# Side chains at the interface of a CsoR minibinder

The target was the bacterial copper-sensing transcriptional repressor CsoR: MGDEINENCSTCETETSGTRTAHHDEKIIKELINRLNRIEGQVRGVKGMIERHVYCDDVLNQITSAQSALDGVSKLLLEKHFKSCVKDRLSQGDDEVIDELLKTIFRMKR

The starting design was a minibinder of 78 residues: SLAEILGGEGNYSEFQVEIAIMFTRMAIEYLSEEIAKLRAMPGSPDVRELLRKQIRIRRKARRLHREAKEMLREIRAQ

The predicted pose of the binder on its target:
Amino acid sequence: MGDEINENCSTCETETSGTRTAHHDEKIIKELINRLNRIEGQVRGVKGMIERHVYCDDVLNQITSAQSALDGVSKLLLEKHFKSCVKDRLSQGDDEVIDELLKTIFRMKR
Amino acid sequence: SLAEILGGEGNYSEFQVEIAIMFTRMAIEYLSEEIAKLRAMPGSPDVRELLRKQIRIRRKARRLHREAKEMLREIRAQ
């Protein structure tokens, strides 16, 4: 069992030279935050629907929409992880990184 | 194989398999770019060795990608 995904980001802490990478990190972080802000609104909308006694089917559809938006955040975060950490290991001829990430992906949800 | 990496028992969500498809596709694309760059470089023992590794890793990624796509089709056929 590896460690928690959020805690270490697979040892990405080796990022030290911040000139160009800082700009890339900020763009992705900004997009992640923007998507999360929209999701907050979607969740707030679900709360309002429940307060107004909206029928279950309509509430569940809205919940499904919020879940799909969170899936998009997960995909973007994993794409960032690939570009920052996984590509470096692949560039060095490390074939174990693929196995490690696939194992992590298949432990995320059950 | 993908089954070996996962330990054999499959209680996998469609989302997990979709992520695996996405990741293996990105690996294939990145390795293809790296292979093209290495082929354009002057040959040296180090360049040839890395090229061999990158081709092997891309072949592995392609196989895993196909297996993940097959897995997704099986899940959706349920």

The site on CsoR was largely helical. Its hydrophobic middle included Phe82, Ile98, Leu101, Leu102, Ile105 and Phe106, bordered by charged residues such as Lys75 and Asp99. At one end, a target helix finished with Leu90, Ser91 and Gln92 and turned into a loop running from Gly93 to Asp95. The binder laid its second helix across the site, with its first helix near Phe106 and its third beside the loop.

All structures and binding effects here are computed predictions; none of these binders was made or assayed. Each design is compared with the baseline, meaning the best design up to that point. Edits always refer to binder residues.

## The second helix and the Phe106 patch

The first design combined Glu18→Asp and Met22→Ile in the second helix. Glu18 had no persistent target contact, while Met22 rested against the target's Lys75. Predicted affinity was about the same, and neither edit was kept. Asp18 also stayed clear of the target, and Ile22 only grazed Lys75, suggesting that close packing at position 22 contributed little.

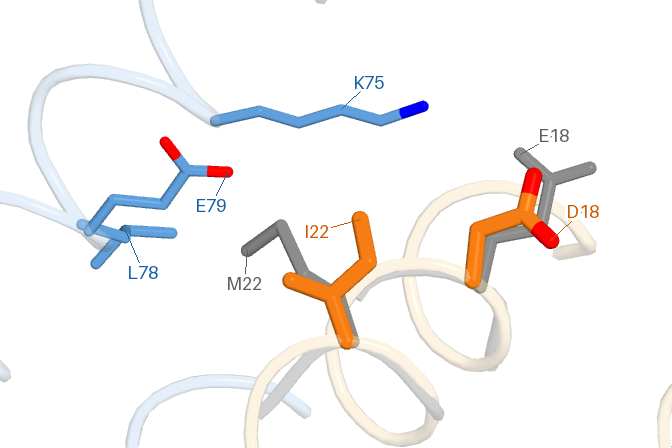
Met22→Ile and Glu18→Asp near target Lys75, Leu78 and Glu79, with old side chains in gray, new ones in orange and target residues in blue. Each close-up shows one of several predicted models, with close polar atoms joined by dashes; the text follows the consensus of the predictions, so the two can differ.

Val17→Pro and Leu31→Pro placed prolines in the same helix. Val17 had lain against target Phe106, and Leu31 had just reached target Leu90. The pair was predicted to be harmless, and the baseline stayed. Pro17 brushed Phe106 and Pro31 had no lasting contact. Binder Leu2 met Phe106, while binder Gln16 moved its hydrogen bonding to the backbone of target Met108. Proline usually disturbs helices, and the contacts do not clearly explain this tolerance.

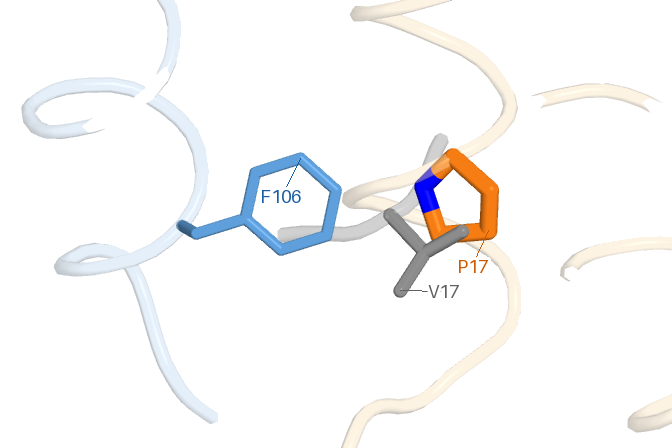
Val17→Pro beside target Phe106.

Next came Gln16→Met with Leu64→Gly. Gln16 had hydrogen-bonded to the backbone of target Ile105 and Phe106, while Leu64, in the third helix, lightly touched target Ile98 and Leu102. This design was expected to be a weaker binder and was set aside. Met16 lay against Ile105, Phe106, Met108 and Lys109 without those hydrogen bonds, and Gly64 lost touch with the target. Either the missing bonds or glycine's poor support for a helix could have been responsible.

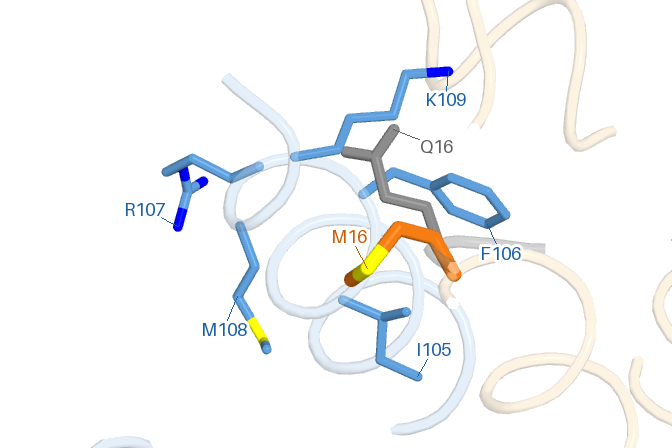
Gln16→Met with the target stretch from Ile105 to Lys109.

Gln16→Met was then paired with Tyr30→Trp, farther along the second helix, where tyrosine had leaned on target Lys87 and Leu90. Predicted affinity hardly moved, so the baseline stood. Met16 again lacked the backbone bonds, while Trp30 reached target Phe82 and hydrogen-bonded to Ser91 and the Lys87 backbone. This casts suspicion on Gly64 in the preceding design, although tryptophan might instead have offset a cost of methionine.

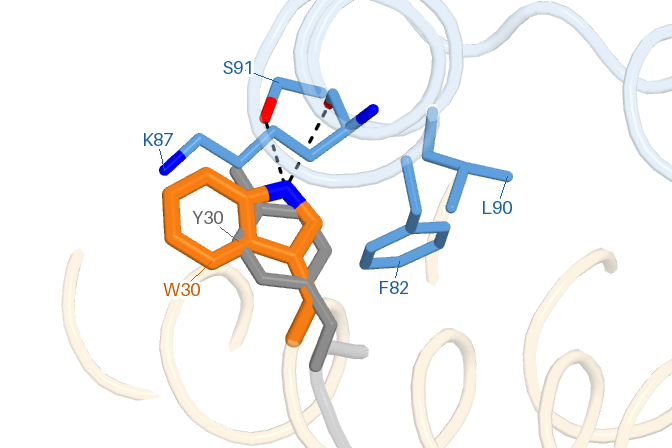
Tyr30→Trp among target Phe82, Lys87, Leu90 and Ser91.

## The borders at Leu90 and Lys75

Gln54→Thr changed a third-helix residue that hydrogen-bonded to the backbone of target Leu90. The edit was predicted to be harmless, though it was not adopted. The shorter threonine made no sustained target contact. A hydrogen bond at an interface's edge competes with water, which may be why this one was dispensable.

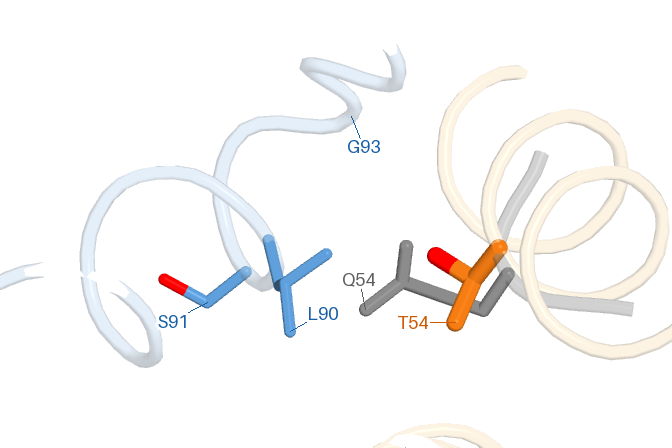
Gln54→Thr near target Leu90, Ser91 and Gly93.

Another design joined Glu18→Val, at a position without a regular target partner, to Leu31→Arg, where leucine had skimmed target Leu90. Predicted affinity was far lower, and the pair was rejected. The model could not place this binder on the target reliably, so there were no new contacts to interpret.

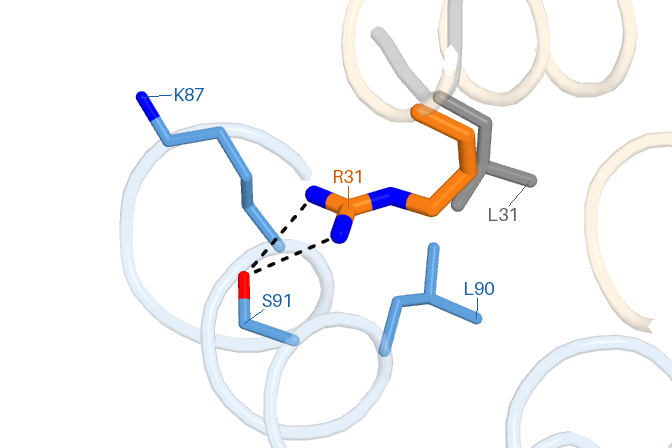
Leu31→Arg, from the design also carrying Glu18→Val, with target Lys87, Leu90 and Ser91.

Leu31→Arg was also made alone, replacing the same light contact with Leu90. Predicted affinity was essentially unchanged, and the starting design remained the baseline. Arg31 settled against target Leu90 and Ser91 and hydrogen-bonded to the latter, while binder Tyr30 lost Leu90. The preceding loss therefore seems to have required Val18, by itself or together with arginine. Since Asp18 had been tolerated, negative charge there may have mattered, even without a direct contact.

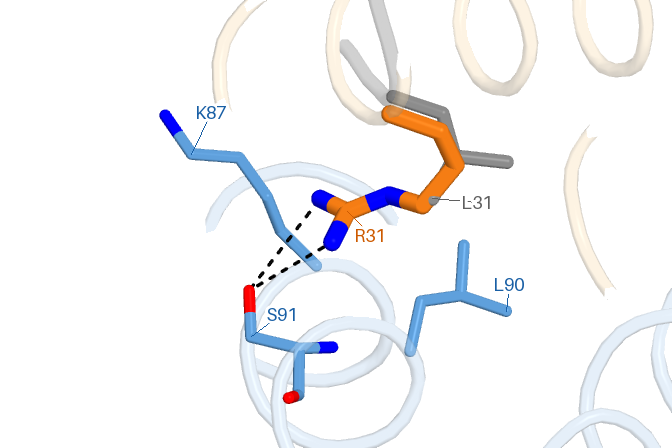
Leu31→Arg as a single edit, with target Lys87, Leu90 and Ser91.

Ile19→Val shortened a second-helix side chain that sat against target Lys75 and Ile105. The design was predicted to bind about as tightly as the baseline and was not retained. Valine kept both partners, and binder Glu18 formed a salt bridge with Lys75. The smaller hydrophobic residue apparently covered much the same surface.

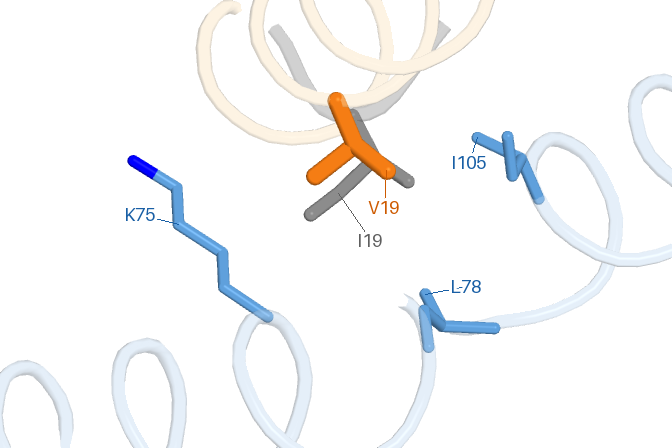
Ile19→Val with target Lys75, Leu78 and Ile105.

## The hydrophobic middle and the adjoining loop

Leu31→Val was combined with Ala61→Val in the third helix. The old residues made only glancing contacts, Leu31 with target Leu90 and Ala61 with target Ile98. Predicted affinity increased, and both edits entered the baseline. Val31 still only skimmed Leu90, but Val61 now fitted against Ile98, and binder Lys60 gained a salt bridge with target Asp95. Filling space beside the hydrophobic Ile98 is a plausible reason, although neither edit was examined alone.

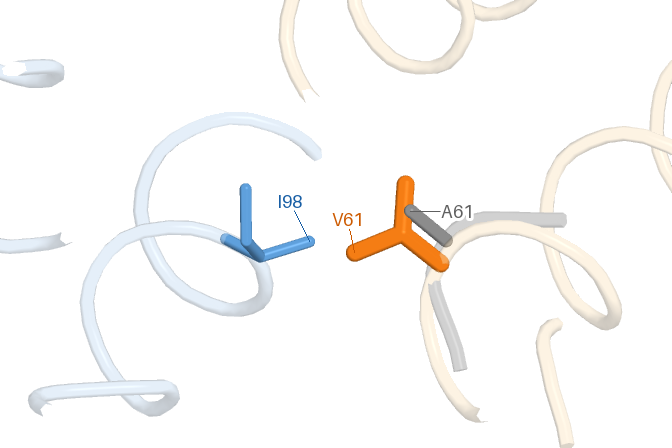
Ala61→Val beside target Ile98.

On that background came Val17→Thr and Leu50→Gln, both increasing polarity. Val17 had contacted target Phe106, and Leu50, in the third helix, had brushed target Ser91, Gln92 and Gly93. The edits were predicted to be harmless but were not carried forward. Thr17 touched Phe106 only lightly, Gln50 remained loosely beside Ser91 and Gln92, and binder Lys60 hydrogen-bonded to the target's Asp95 backbone. Both positions seemed peripheral enough to accept a neutral polar group.

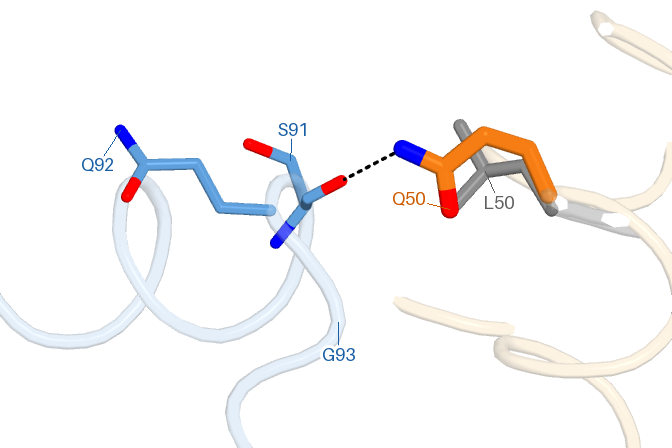
Leu50→Gln near target Ser91, Gln92 and Gly93.

Phe23→Leu altered the middle of the second helix, where the baseline's ring met target Leu78, Glu79, Phe82, Leu101 and Ile105. Predicted affinity stayed about level, and phenylalanine was retained. Leucine gave up Glu79 and Phe82 but held Leu78, Leu101 and Ile105, suggesting that hydrophobic packing here did not require an aromatic ring.

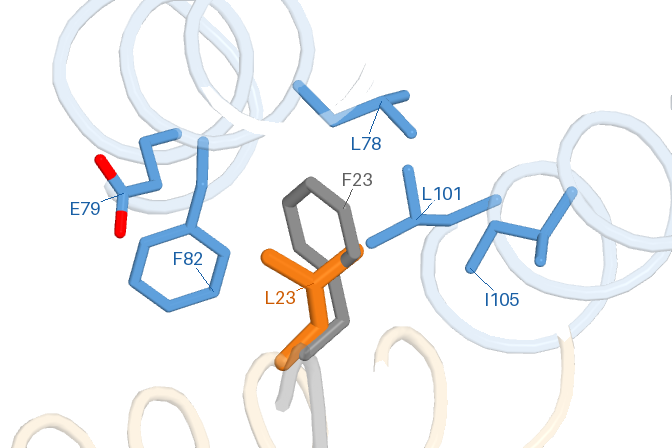
Phe23→Leu among target Leu78, Glu79, Phe82, Leu101 and Ile105.

Ala20→Asp and Leu50→Phe were made together. Ala20, in the second helix, had sat against target Phe106, while Leu50 lay loosely by the start of the target loop. The design was predicted to bind far more weakly and was dropped. Asp20 contacted target Leu102 instead of Phe106, and binder Val17 also lost Phe106, whereas Phe50 pressed more closely on Ser91, Gln92 and Gly93. Placing a carboxylate against a hydrophobic patch probably carried a heavy cost in lost hydration, though a contribution from Phe50 cannot be excluded.

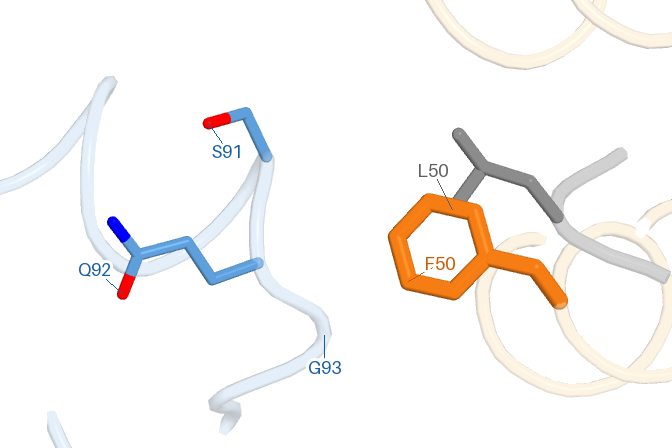
Leu50→Phe with target Ser91, Gln92 and Gly93.

## The helix end around Ser91

The next design carried Tyr30→His and Gln54→Glu. In the baseline, Tyr30 lay against target Lys87, Leu90 and Ser91, and Gln54 hydrogen-bonded to the Leu90 backbone. It was expected to be a stronger binder and became the baseline. His30 stayed against Lys87 and Leu90 while hydrogen-bonding to Ser91 and the Lys87 backbone, and Glu54 bonded to the backbone of target Gly93. Helix ends and loops expose backbone groups, and the pair may have matched these better. Trp30 had made similar bonds without a net gain in its design, so those bonds alone are an incomplete explanation.

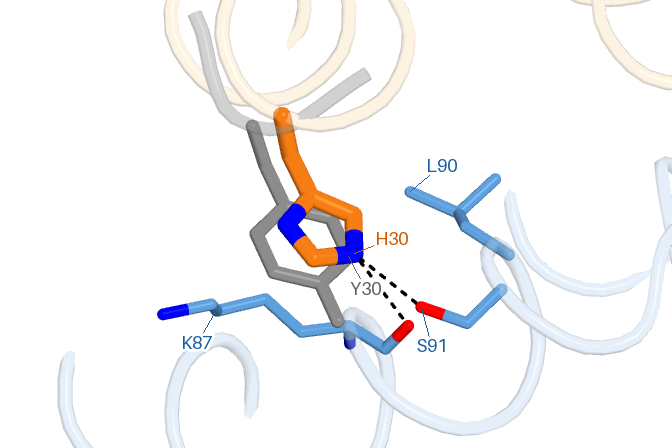
Tyr30→His with target Lys87, Leu90 and Ser91.

Val31→Lys replaced a valine that by now rested against target Leu90. Predicted affinity decreased sharply, and valine stayed. Lys31 kept the Leu90 contact and hydrogen-bonded to its backbone, but His30 lost its bond to target Lys87, and Glu54 its bond to target Gly93. Arginine had been tolerated here alongside Tyr30 and Gln54, so the likely problem was disruption of the newer polar arrangement rather than positive charge as such.

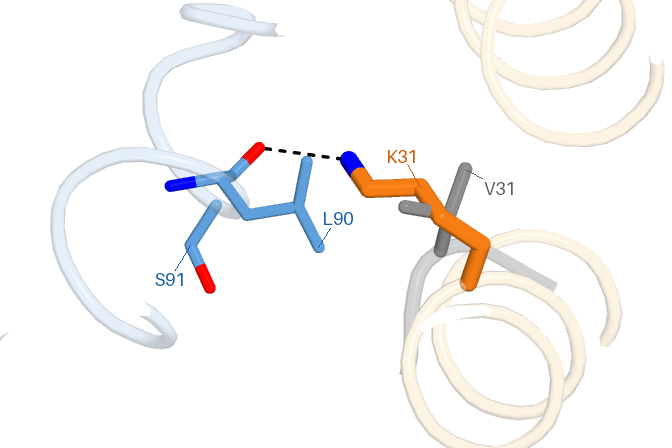
Val31→Lys beside target Leu90 and Ser91.

His30→Asn and Glu34→Gln changed neighboring turns of the second helix. His30 had bonded to target Lys87 and Ser91 and touched Leu90, while Glu34 lay against Ser91. The pair was predicted to be harmful and was not kept. Asn30 retained only a packing contact with Lys87, and Gln34 added a hydrogen bond to the Ser91 backbone. That addition seemingly could not replace the reach and bonding of the histidine ring, though the two effects were not separated.

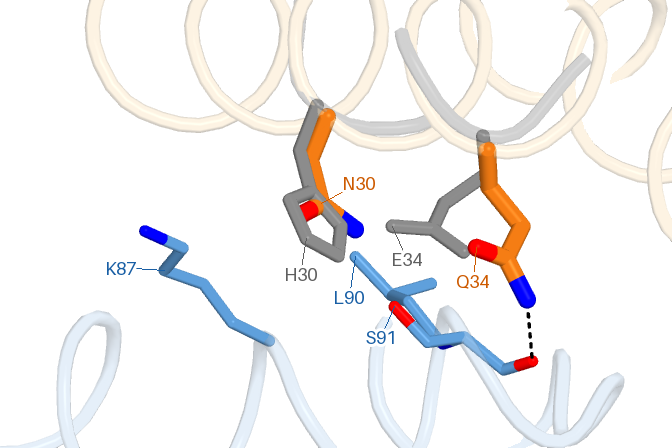
His30→Asn and Glu34→Gln near target Lys87, Leu90 and Ser91.

## The surface around Ile105

Ile19→Leu changed the branching of the side chain that met target Lys75 and Ile105. The design was predicted to bind more tightly, and the edit joined the baseline. Leu19 preserved both contacts and also reached target Met108. Isoleucine and valine, which had behaved alike, both branch next to the backbone. Leucine branches farther out and is better suited to a helix, so both shape and helical preference may have helped.

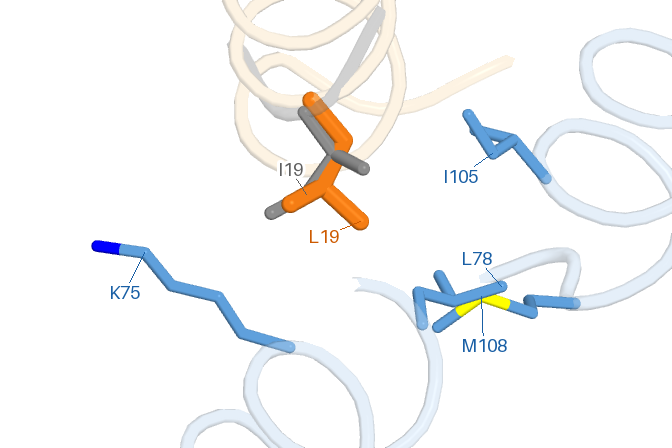
Ile19→Leu among target Lys75, Leu78, Ile105 and Met108.

Gln16→Trp was paired with Leu64→Ile. Gln16 still bonded to the backbone of target Ile105 and Phe106, and Leu64 still grazed target Ile98 and Leu102. Predicted affinity was lower, leaving the baseline in place. Ile64 sat against Leu102, and Trp16 spread over target Asp71, Ser74, Ile105, Met108 and Lys109. However, the backbone bonds disappeared, and binder Leu19 lost Ile105 and Met108. The large ring may have displaced its neighbor, although Ile64 could share responsibility.

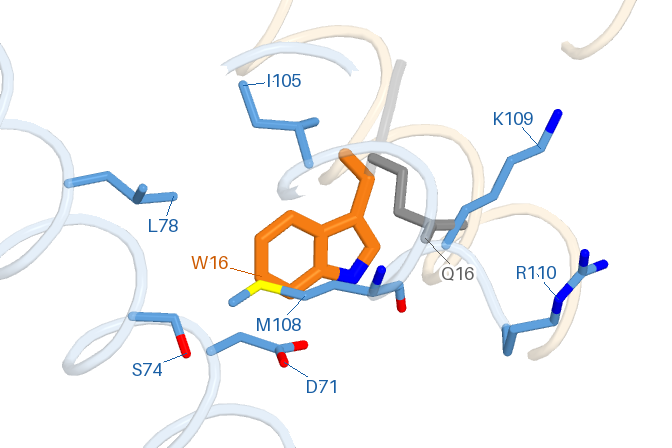
Gln16→Trp with target residues including Asp71, Ser74, Ile105, Met108 and Lys109.

## The interface as a whole

The best design overall carried Ile19→Leu, Tyr30→His, Leu31→Val, Gln54→Glu and Ala61→Val, and its predicted affinity was far higher than that of the start.

Its sequence was: SLAEILGGEGNYSEFQVELAIMFTRMAIEHVSEEIAKLRAMPGSPDVRELLRKEIRIRRKVRRLHREAKEMLREIRAQ

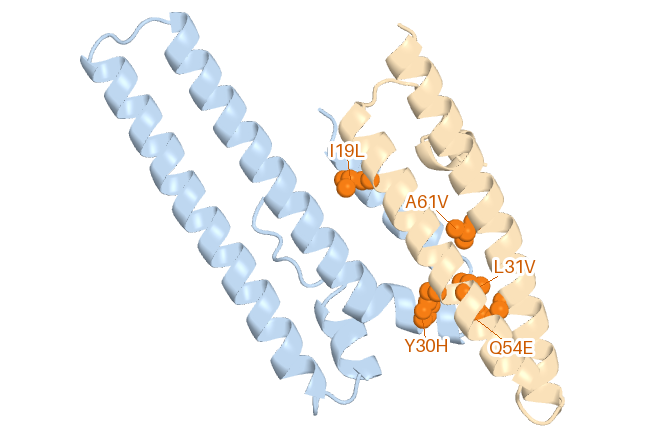
The whole final complex, with the target in pale blue, the binder in pale orange and side chains that differ from the start as orange spheres.

Across the middle of this site, the predictions favored well-fitted hydrophobic side chains. On the binder, that meant leucine at 19 against target Ile105 and Met108, a small alanine at 20 against Phe106, and phenylalanine or leucine at 23 against Leu78 and Leu101. Valines at 31 and 61, facing target Leu90 and Ile98, were favored as a pair.

At the ends, the predictions favored polar groups that could reach the target's backbone: His30 together with Glu54 around Lys87, Ser91 and Gly93. The best design also retained Gln16 at the backbone of Ile105 and Phe106, and Lys60 opposite target Asp99. Binder positions 17 and 22 appeared more forgiving.

The predictions disfavored lysine at 31 beside His30 and Glu54. They also disfavored designs containing Asp20, Val18, Asn30, Trp16 or Gly64, although each of these came with a second edit. An added contact was no guarantee of higher predicted affinity, particularly when neighboring residues lost theirs.